# Designing an antibody Fv against a DUF1918 domain-containing protein

The target is a DUF1918 domain-containing protein, or one domain of it: MSFEEDDVVVLHDEHSDFDGEQGTVTQIVETMFGDANYTVSFEDGQETGVPEDNLEAADEAEDDESDADEE

The starting Fv, numbered sequentially along each chain: VH: QVQLVQSGAEVKKPGASVKVSCKASGYNFTIYYMNWVRQAPRQGLEWMGMISPRRGSPRYAQKFKDRVTMTRDTSTSTVYMELSSLRSEDTAVYYCARLNLRISRLALDYWGQGTLVTVSS VL: DIVMTQTPLSLSVTPGQPASISCRSSESLPYLGGYHYLYWYLHKPGQPPQLLIYLVSNRASGVPDRFSGSGSGTDFTLKISRVEAEDVGVYYCMQIHNGYFTFGGGTKVEIK

Co-folded model of the target and the binder:
Amino acid sequence: MSFEEDDVVVLHDEHSDFDGEQGTVTQIVETMFGDANYTVSFEDGQETGVPEDNLEAADEAEDDESDADEE
Amino acid sequence: QVQLVQSGAEVKKPGASVKVSCKASGYNFTIYYMNWVRQAPRQGLEWMGMISPRRGSPRYAQKFKDRVTMTRDTSTSTVYMELSSLRSEDTAVYYCARLNLRISRLALDYWGQGTLVTVSS
Amino acid sequence: DIVMTQTPLSLSVTPGQPASISCRSSESLPYLGGYHYLYWYLHKPGQPPQLLIYLVSNRASGVPDRFSGSGSGTDFTLKISRVEAEDVGVYYCMQIHNGYFTFGGGTKVEIK
């Protein structure tokens, strides 16, 4: 599972002030281990070096304003 | 609480293989790489390789790549290191060590208690 | 391949006096993601290695503030401001480069 820039995600990191908060992926780099690492931007800051498994896709589709089936 | 508990000491003859286990508890097993490091008597620490528990994909130090196999069992949160074609120089204490992948805290932060493997005729 | 060279090979220190251990890499360590990947461990007989310093200068949890790390490029230093009896053991630097780990040869610290 991987994320892309501008994806909305929830951070899971008990050592972060942003634990459990939604943020936006702003940068993706490949680590020296071949894994993706993410920068996630929040209202009051950012977290860098976030491994994929510390992130969860946001439950709500904040960027989805319509669905043809729902109209 | 993070714990890494390794299997007990082994005595082997040259040419045999040994398989050491490392059972993890107290954290999410799949999001931390597991590493193996050994120390032979009167020698320094030597990294042997690591494995991603989620993918099961290993990376081996060049010195050991032809003789070491690392595997894991996610259902038991256990990593295994098997070293084949043993020689007396492989007598050492073997440690598992967890790699925190969060870049701001990236380190081998927790270690198992060590497993003595003795290779003698 | 990166070689990590520690000096001195051993130290005999009067209790309460400072100690300094040097770690030199054969190549400049990369500055990646905002960090040099350089570490210090203390290994006492009968115990697993203990992480002291991560990412050049950060003390691991529970490590006394008499331990400090510094350096960049090829030259890194661990300092102990006042050596205590519990500090006896072998100190190792370690680096990570391209996903491969290399330990220095170790520095034995003893109390005289």

All structures and effects on binding described here are computed, not measured.

## Round 1

Heavy R59 grazes target M32 and F33, and heavy L99 rests against F33. What follows from changing R to K at position 59 and L to P at position 99?

The pair ranks worse than the starting design, which stays in place. The variant cannot be placed reliably on the target. Proline may distort the base of CDR-H3, but its effect cannot be separated from the lysine's.

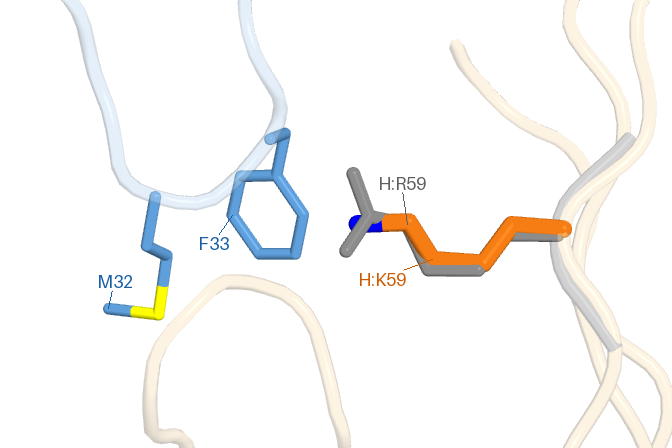
R to K at heavy position 59, overlaid on the earlier pose, with the old side chain gray, the new one orange and target M32 and F33 blue. The close-ups each come from a single predicted structure, whose polar contacts are dashed; the text goes by what most predictions agree on, which may be fewer bonds.

## Round 2

Heavy R102, in CDR-H3, forms salt bridges with target D13 and E47, hydrogen-bonds to the T48 backbone and lies against E47, V50 and P51. Light G33, in CDR-L1, has no lasting contact. What happens with R to Y at heavy position 102 and G to L at light position 33?

The modelled interface improves, and both changes are carried forward. Heavy Y102 hydrogen-bonds to target D13 and lies against D13, G49, V50, P51 and N54. Light L33 reaches target V29, and heavy L106 now meets target F33. The added packing plausibly outweighs the lost salt bridges, though neither change can be credited alone.

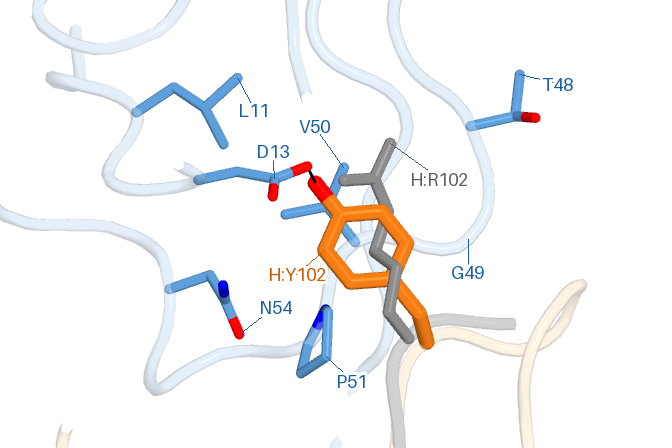
R to Y at heavy position 102, with target D13, G49, V50, P51 and N54.

## Round 3

Heavy L99 contacts target F33, while heavy Y102 hydrogen-bonds to target D13. How does the design fare with L to F at position 99 and Y to F at position 102?

It ranks worse than the best design so far. Heavy F102 keeps most of the packing but has no hydroxyl for the hydrogen bond. Heavy F99 still touches target F33, but heavy L101 and L106 no longer do. The missing bond, crowding by the larger ring at position 99, or both could be responsible.

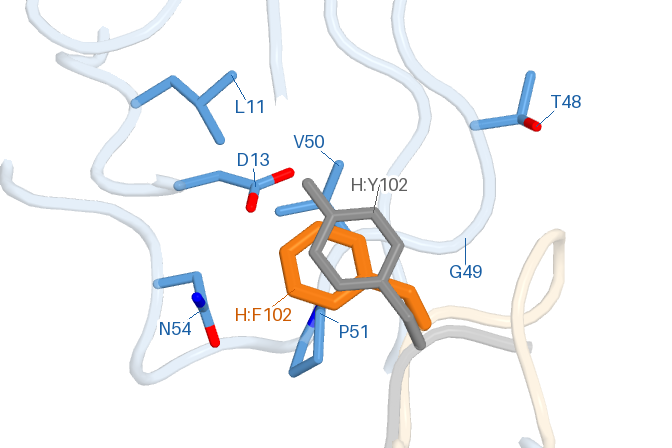
Y to F at heavy position 102, with target D13, V50, P51 and N54.

## Round 4

Light Y37, in CDR-L1, lies against target M32. What is the effect of Y to D at position 37?

This change is predicted to impair binding and is dropped. No dependable pose emerges. A short, charged carboxylate is probably a poor substitute for an aromatic ring beside the nonpolar methionine.

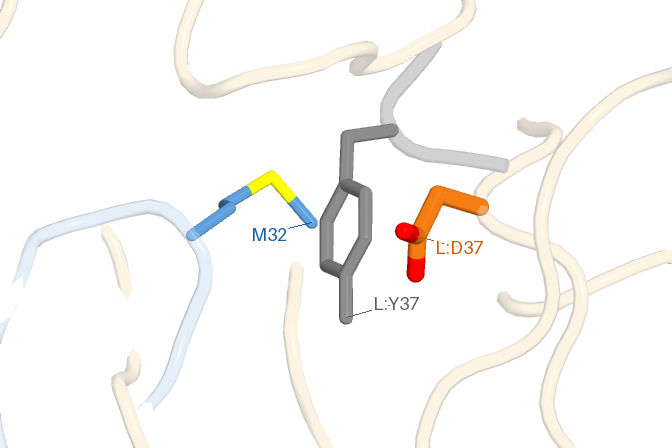
Y to D at light position 37, with target M32.

## Round 5

Heavy L99 sits against target F33, and light G99, in CDR-L3, brushes target M32 and F33. What comes of L to S at heavy position 99 together with G to S at light position 99?

The calculation disfavors the pair and leaves the binding geometry uncertain. The heavy serine may remove nonpolar cover from target F33, while the light serine may add a side chain where there is little room. Neither is kept.

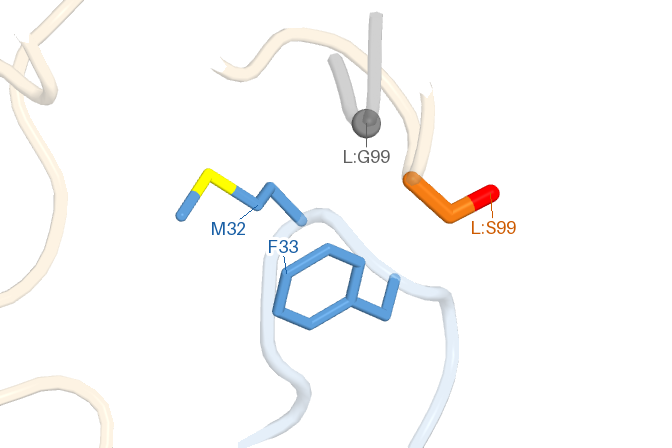
G to S at light position 99, with target M32 and F33.

## Round 6

Heavy R55, in CDR-H2, forms a salt bridge with target D35. What does R to N at position 55 do?

The variant ranks about level with the best design so far, so arginine stays. Heavy N55 makes no persistent contact, and heavy Y33 loses its packing against target F33. The salt bridge seems to contribute little, perhaps because water solvates these charges about as well as they satisfy each other.

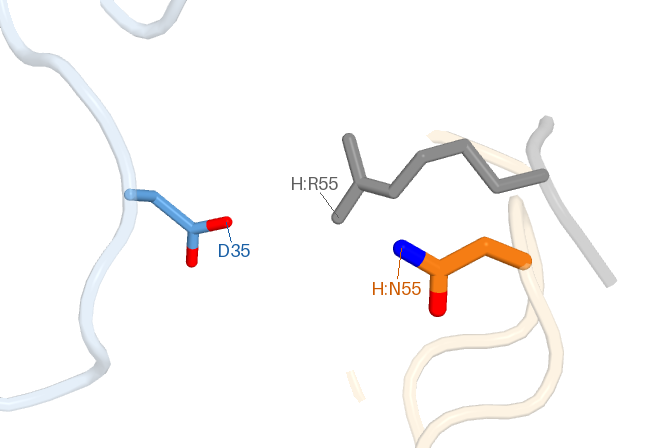
R to N at heavy position 55, with target D35.

## Round 7

Heavy R55 still pairs with target D35. What if its charge is reversed, with R to D at position 55?

Predicted binding is essentially unchanged, and the change is not adopted. Heavy D55 has no stable partner, and heavy Y33 and L106 stop packing against target F33. Tolerance of even a like charge suggests that a short side chain here stays clear of target D35.

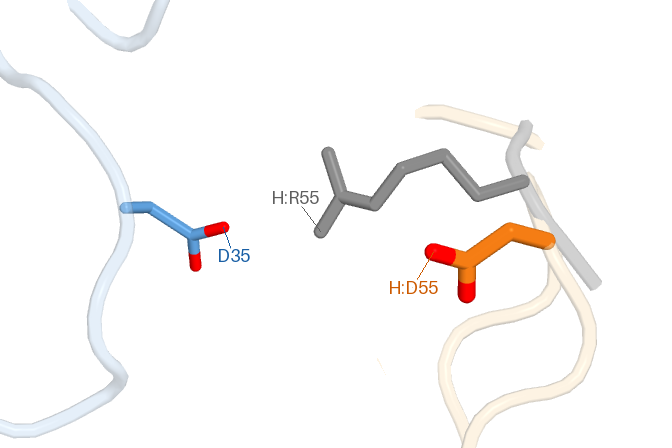
R to D at heavy position 55, with target D35.

## Round 8

Heavy R54, in CDR-H2, makes a salt bridge with target D53, and heavy L101, in CDR-H3, touches target F33. How do R to G at position 54 and L to Y at position 101 affect the design?

Together they rank worse and are set aside. The model settles on no trustworthy pose. Glycine removes a charge pair and may loosen its loop, while tyrosine may be too bulky for the leucine's place. Either could account for the result.

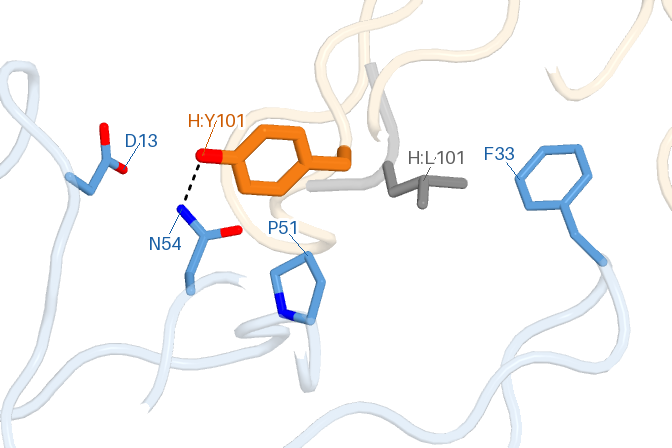
L to Y at heavy position 101, with target D13, F33, P51 and N54.

## Round 9

In CDR-H2, heavy M50 contacts target F33 and heavy R55 pairs with target D35. What results from M to D at position 50 and R to K at position 55?

The ranking hardly moves, and the best design so far stands. Heavy K55 preserves the salt bridge, heavy D50 makes no regular contact, and heavy Y102 gains a hydrogen bond to target E47. The methionine's contact appears dispensable, unless the other differences compensate for it.

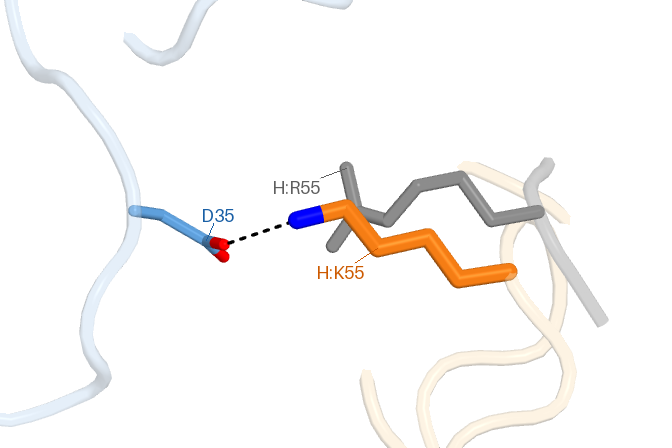
R to K at heavy position 55, with target D35.

## Round 10

Heavy R59, in CDR-H2, lies at the fringe of target M32 and F33, and heavy R105, in CDR-H3, forms a salt bridge with target D13. What happens with R to W at position 59 and R to G at position 105?

The modelled interface deteriorates sharply, and both arginines stay. With no credible pose, the cause is uncertain. Tryptophan may not fit beside the target loop, and glycine gives up the salt bridge and may make CDR-H3 too flexible.

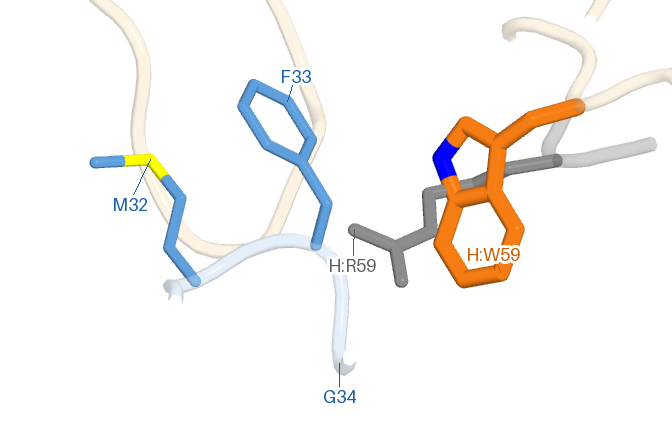
R to W at heavy position 59, with target M32, F33 and G34.

## Round 11

Heavy I31, in CDR-H1, rests against target D53. What is the effect of I to S at position 31?

This single change is predicted to improve binding greatly and is carried forward. Heavy S31 stays against target D53 and now hydrogen-bonds to it. Elsewhere, heavy Y102 gains a hydrogen bond to target E47, and heavy R105 meets target H15. A small hydroxyl side chain probably suits the carboxylate better than a branched hydrocarbon, which screens it from water without offering a bond in return.

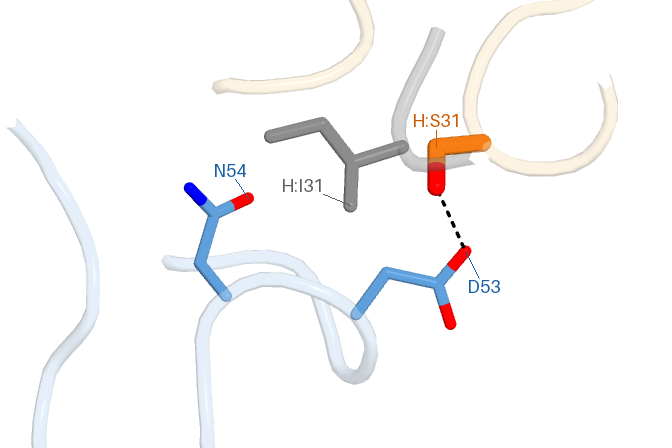
I to S at heavy position 31, with target D53 and N54.

## Round 12

Light N98, in CDR-L3, only skims target M32. How does N to S at position 98 fare?

It ranks about the same, and asparagine is retained. Serine's contact with target M32 is just as faint, so swapping these small polar residues probably alters little.

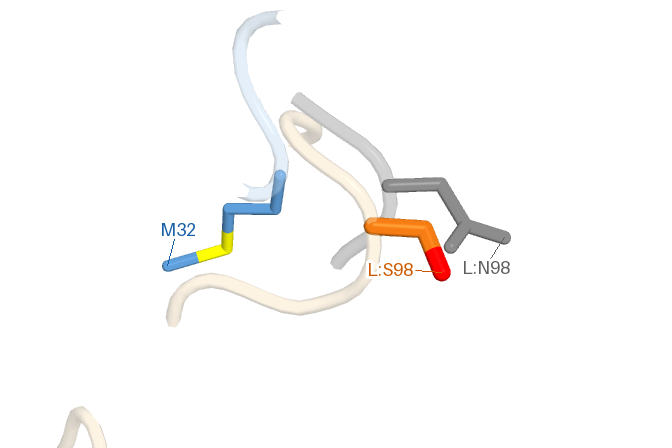
N to S at light position 98, with target M32.

## Round 13

In CDR-H3, heavy I103 lies against target N37 and G49 and shares a backbone hydrogen bond with G49. Heavy S104 has no consistent contact. What follows from I to L at position 103 and S to T at position 104?

The calculation favors the pair, and both join the best design so far. Heavy L103 keeps the backbone bond and fits against target T31, M32 and N37, while heavy T104 meets target T48. Heavy R59 switches its hydrogen bond from the backbone of target M32 to that of F33. Light G99 gains a backbone-to-backbone bond with target M32, and light L32 reaches target V29. Packing is lost between heavy Y33 and target D35, and between heavy L101 and target F33.

Leucine's different branching and threonine's extra methyl may seat the loop more snugly, although their separate shares are unknown.

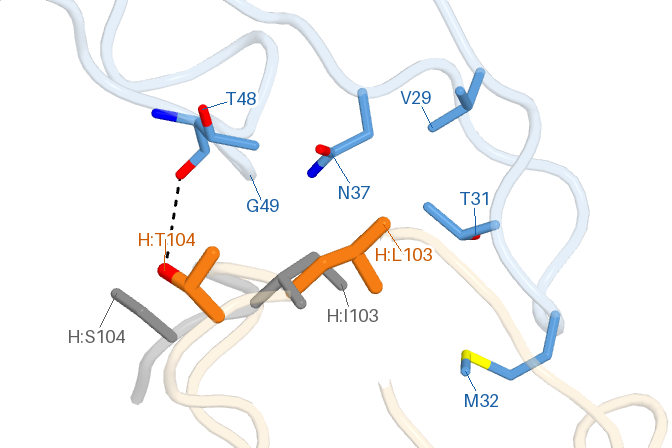
I to L at heavy position 103 and S to T at heavy position 104, with target T31, M32, N37, T48 and G49.

## Round 14

Heavy L103 contacts target T31, M32 and N37, and its backbone bonds to target G49. What does L to R at position 103 do?

The variant ranks far worse, so leucine stays. Heavy R103 holds the backbone bond and touches target G49 but gives up leucine's other contacts. Light I96 gains contact with target M32, yet heavy T104 leaves target T48, light L32 leaves target V29, and heavy R59 loses its bond to target F33. A long, charged side chain apparently cannot fill this site as leucine does, and the disturbance seems to spread.

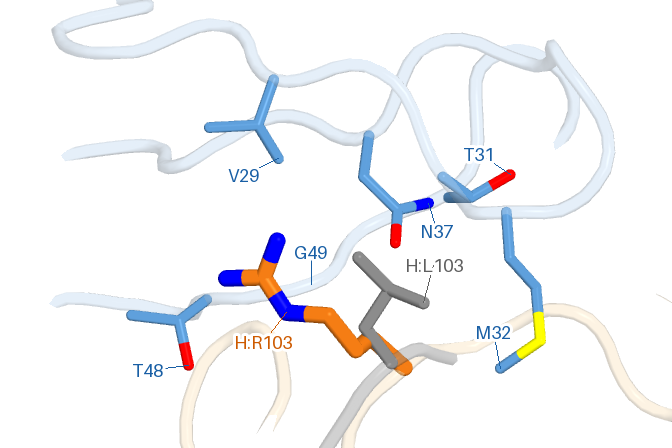
L to R at heavy position 103, with target T31, M32, N37 and G49.

## Round 15

Heavy L106 lies against target M32 and F33, and light G99 shares a backbone hydrogen bond with target M32. What comes of L to R at heavy position 106 and G to Y at light position 99?

The pair is predicted to impair binding severely and is discarded. The binder shifts on the target. Heavy R106 finds no lasting partner, and light Y99 touches target M32 without the backbone bond. Heavy S31 trades target D53 for P51, and heavy R59 loses its bond to target F33. New hydrogen bonds from heavy N28 to target N54 and from heavy T30 to target D53 do not make up the difference. Added charge, added bulk or both probably dislodge the target's nonpolar loop.

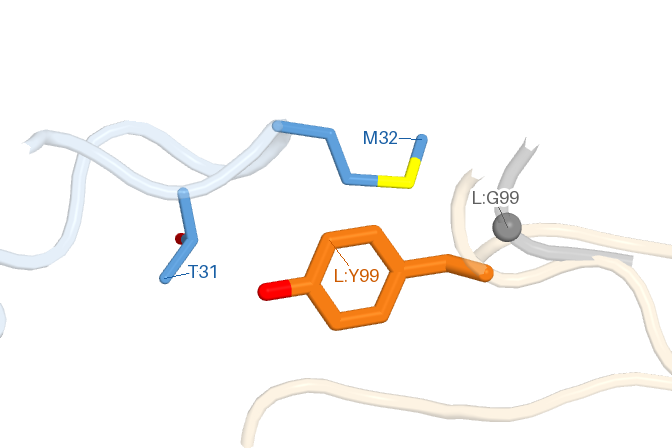
G to Y at light position 99, with the earlier binder overlaid on the new pose and target T31 and M32 shown.

## What the predictions favor

The best design overall comes from round 13 and ranks far better than the start, with a confidently modelled interface. It carries heavy S31, Y102, L103 and T104, and light L33.

Its sequence: VH: QVQLVQSGAEVKKPGASVKVSCKASGYNFTSYYMNWVRQAPRQGLEWMGMISPRRGSPRYAQKFKDRVTMTRDTSTSTVYMELSSLRSEDTAVYYCARLNLYLTRLALDYWGQGTLVTVSS VL: DIVMTQTPLSLSVTPGQPASISCRSSESLPYLLGYHYLYWYLHKPGQPPQLLIYLVSNRASGVPDRFSGSGSGTDFTLKISRVEAEDVGVYYCMQIHNGYFTFGGGTKVEIK

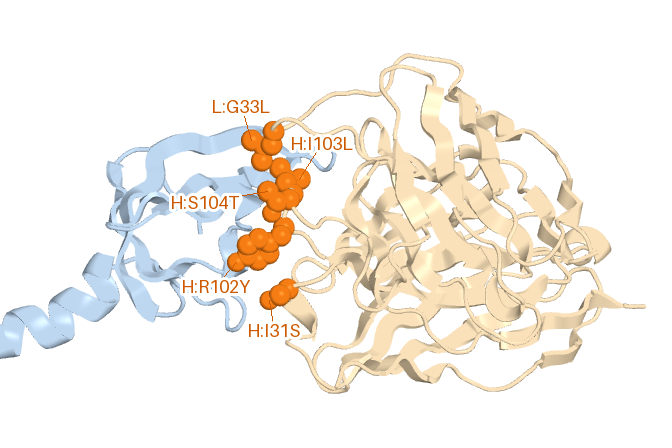
The final complex, with the target pale blue, the binder pale orange and side chains that differ from the start as orange spheres.

The predictions favor a nonpolar cradle for target M32 and F33, built from heavy Y33, L99, L103 and L106 and light Y37, I96 and F101. Backbone hydrogen bonds join light G99 to target M32 and heavy L103 to target G49. Further packing, favored as part of paired changes, comes from tyrosine at heavy position 102 over target V50 and P51, leucine at light position 33 on target V29, and threonine at heavy position 104 on target T48.

Target D53 and D13 are best served in these models by polar partners. The clearest case is a small hydrogen-bond donor at heavy position 31, which joins heavy R54 at D53, while heavy Y102 and R105 engage D13. Heavy positions 50 and 55 and light position 98 tolerate the changes tried.

The calculations argue against aspartate at light position 37 and arginine at heavy position 103, both of which replace a neighbor of target M32 with a charge. Paired changes also suggest, less firmly, that heavy R54, R59, L99, L101, R105 and L106 and light G99 are best left as they are.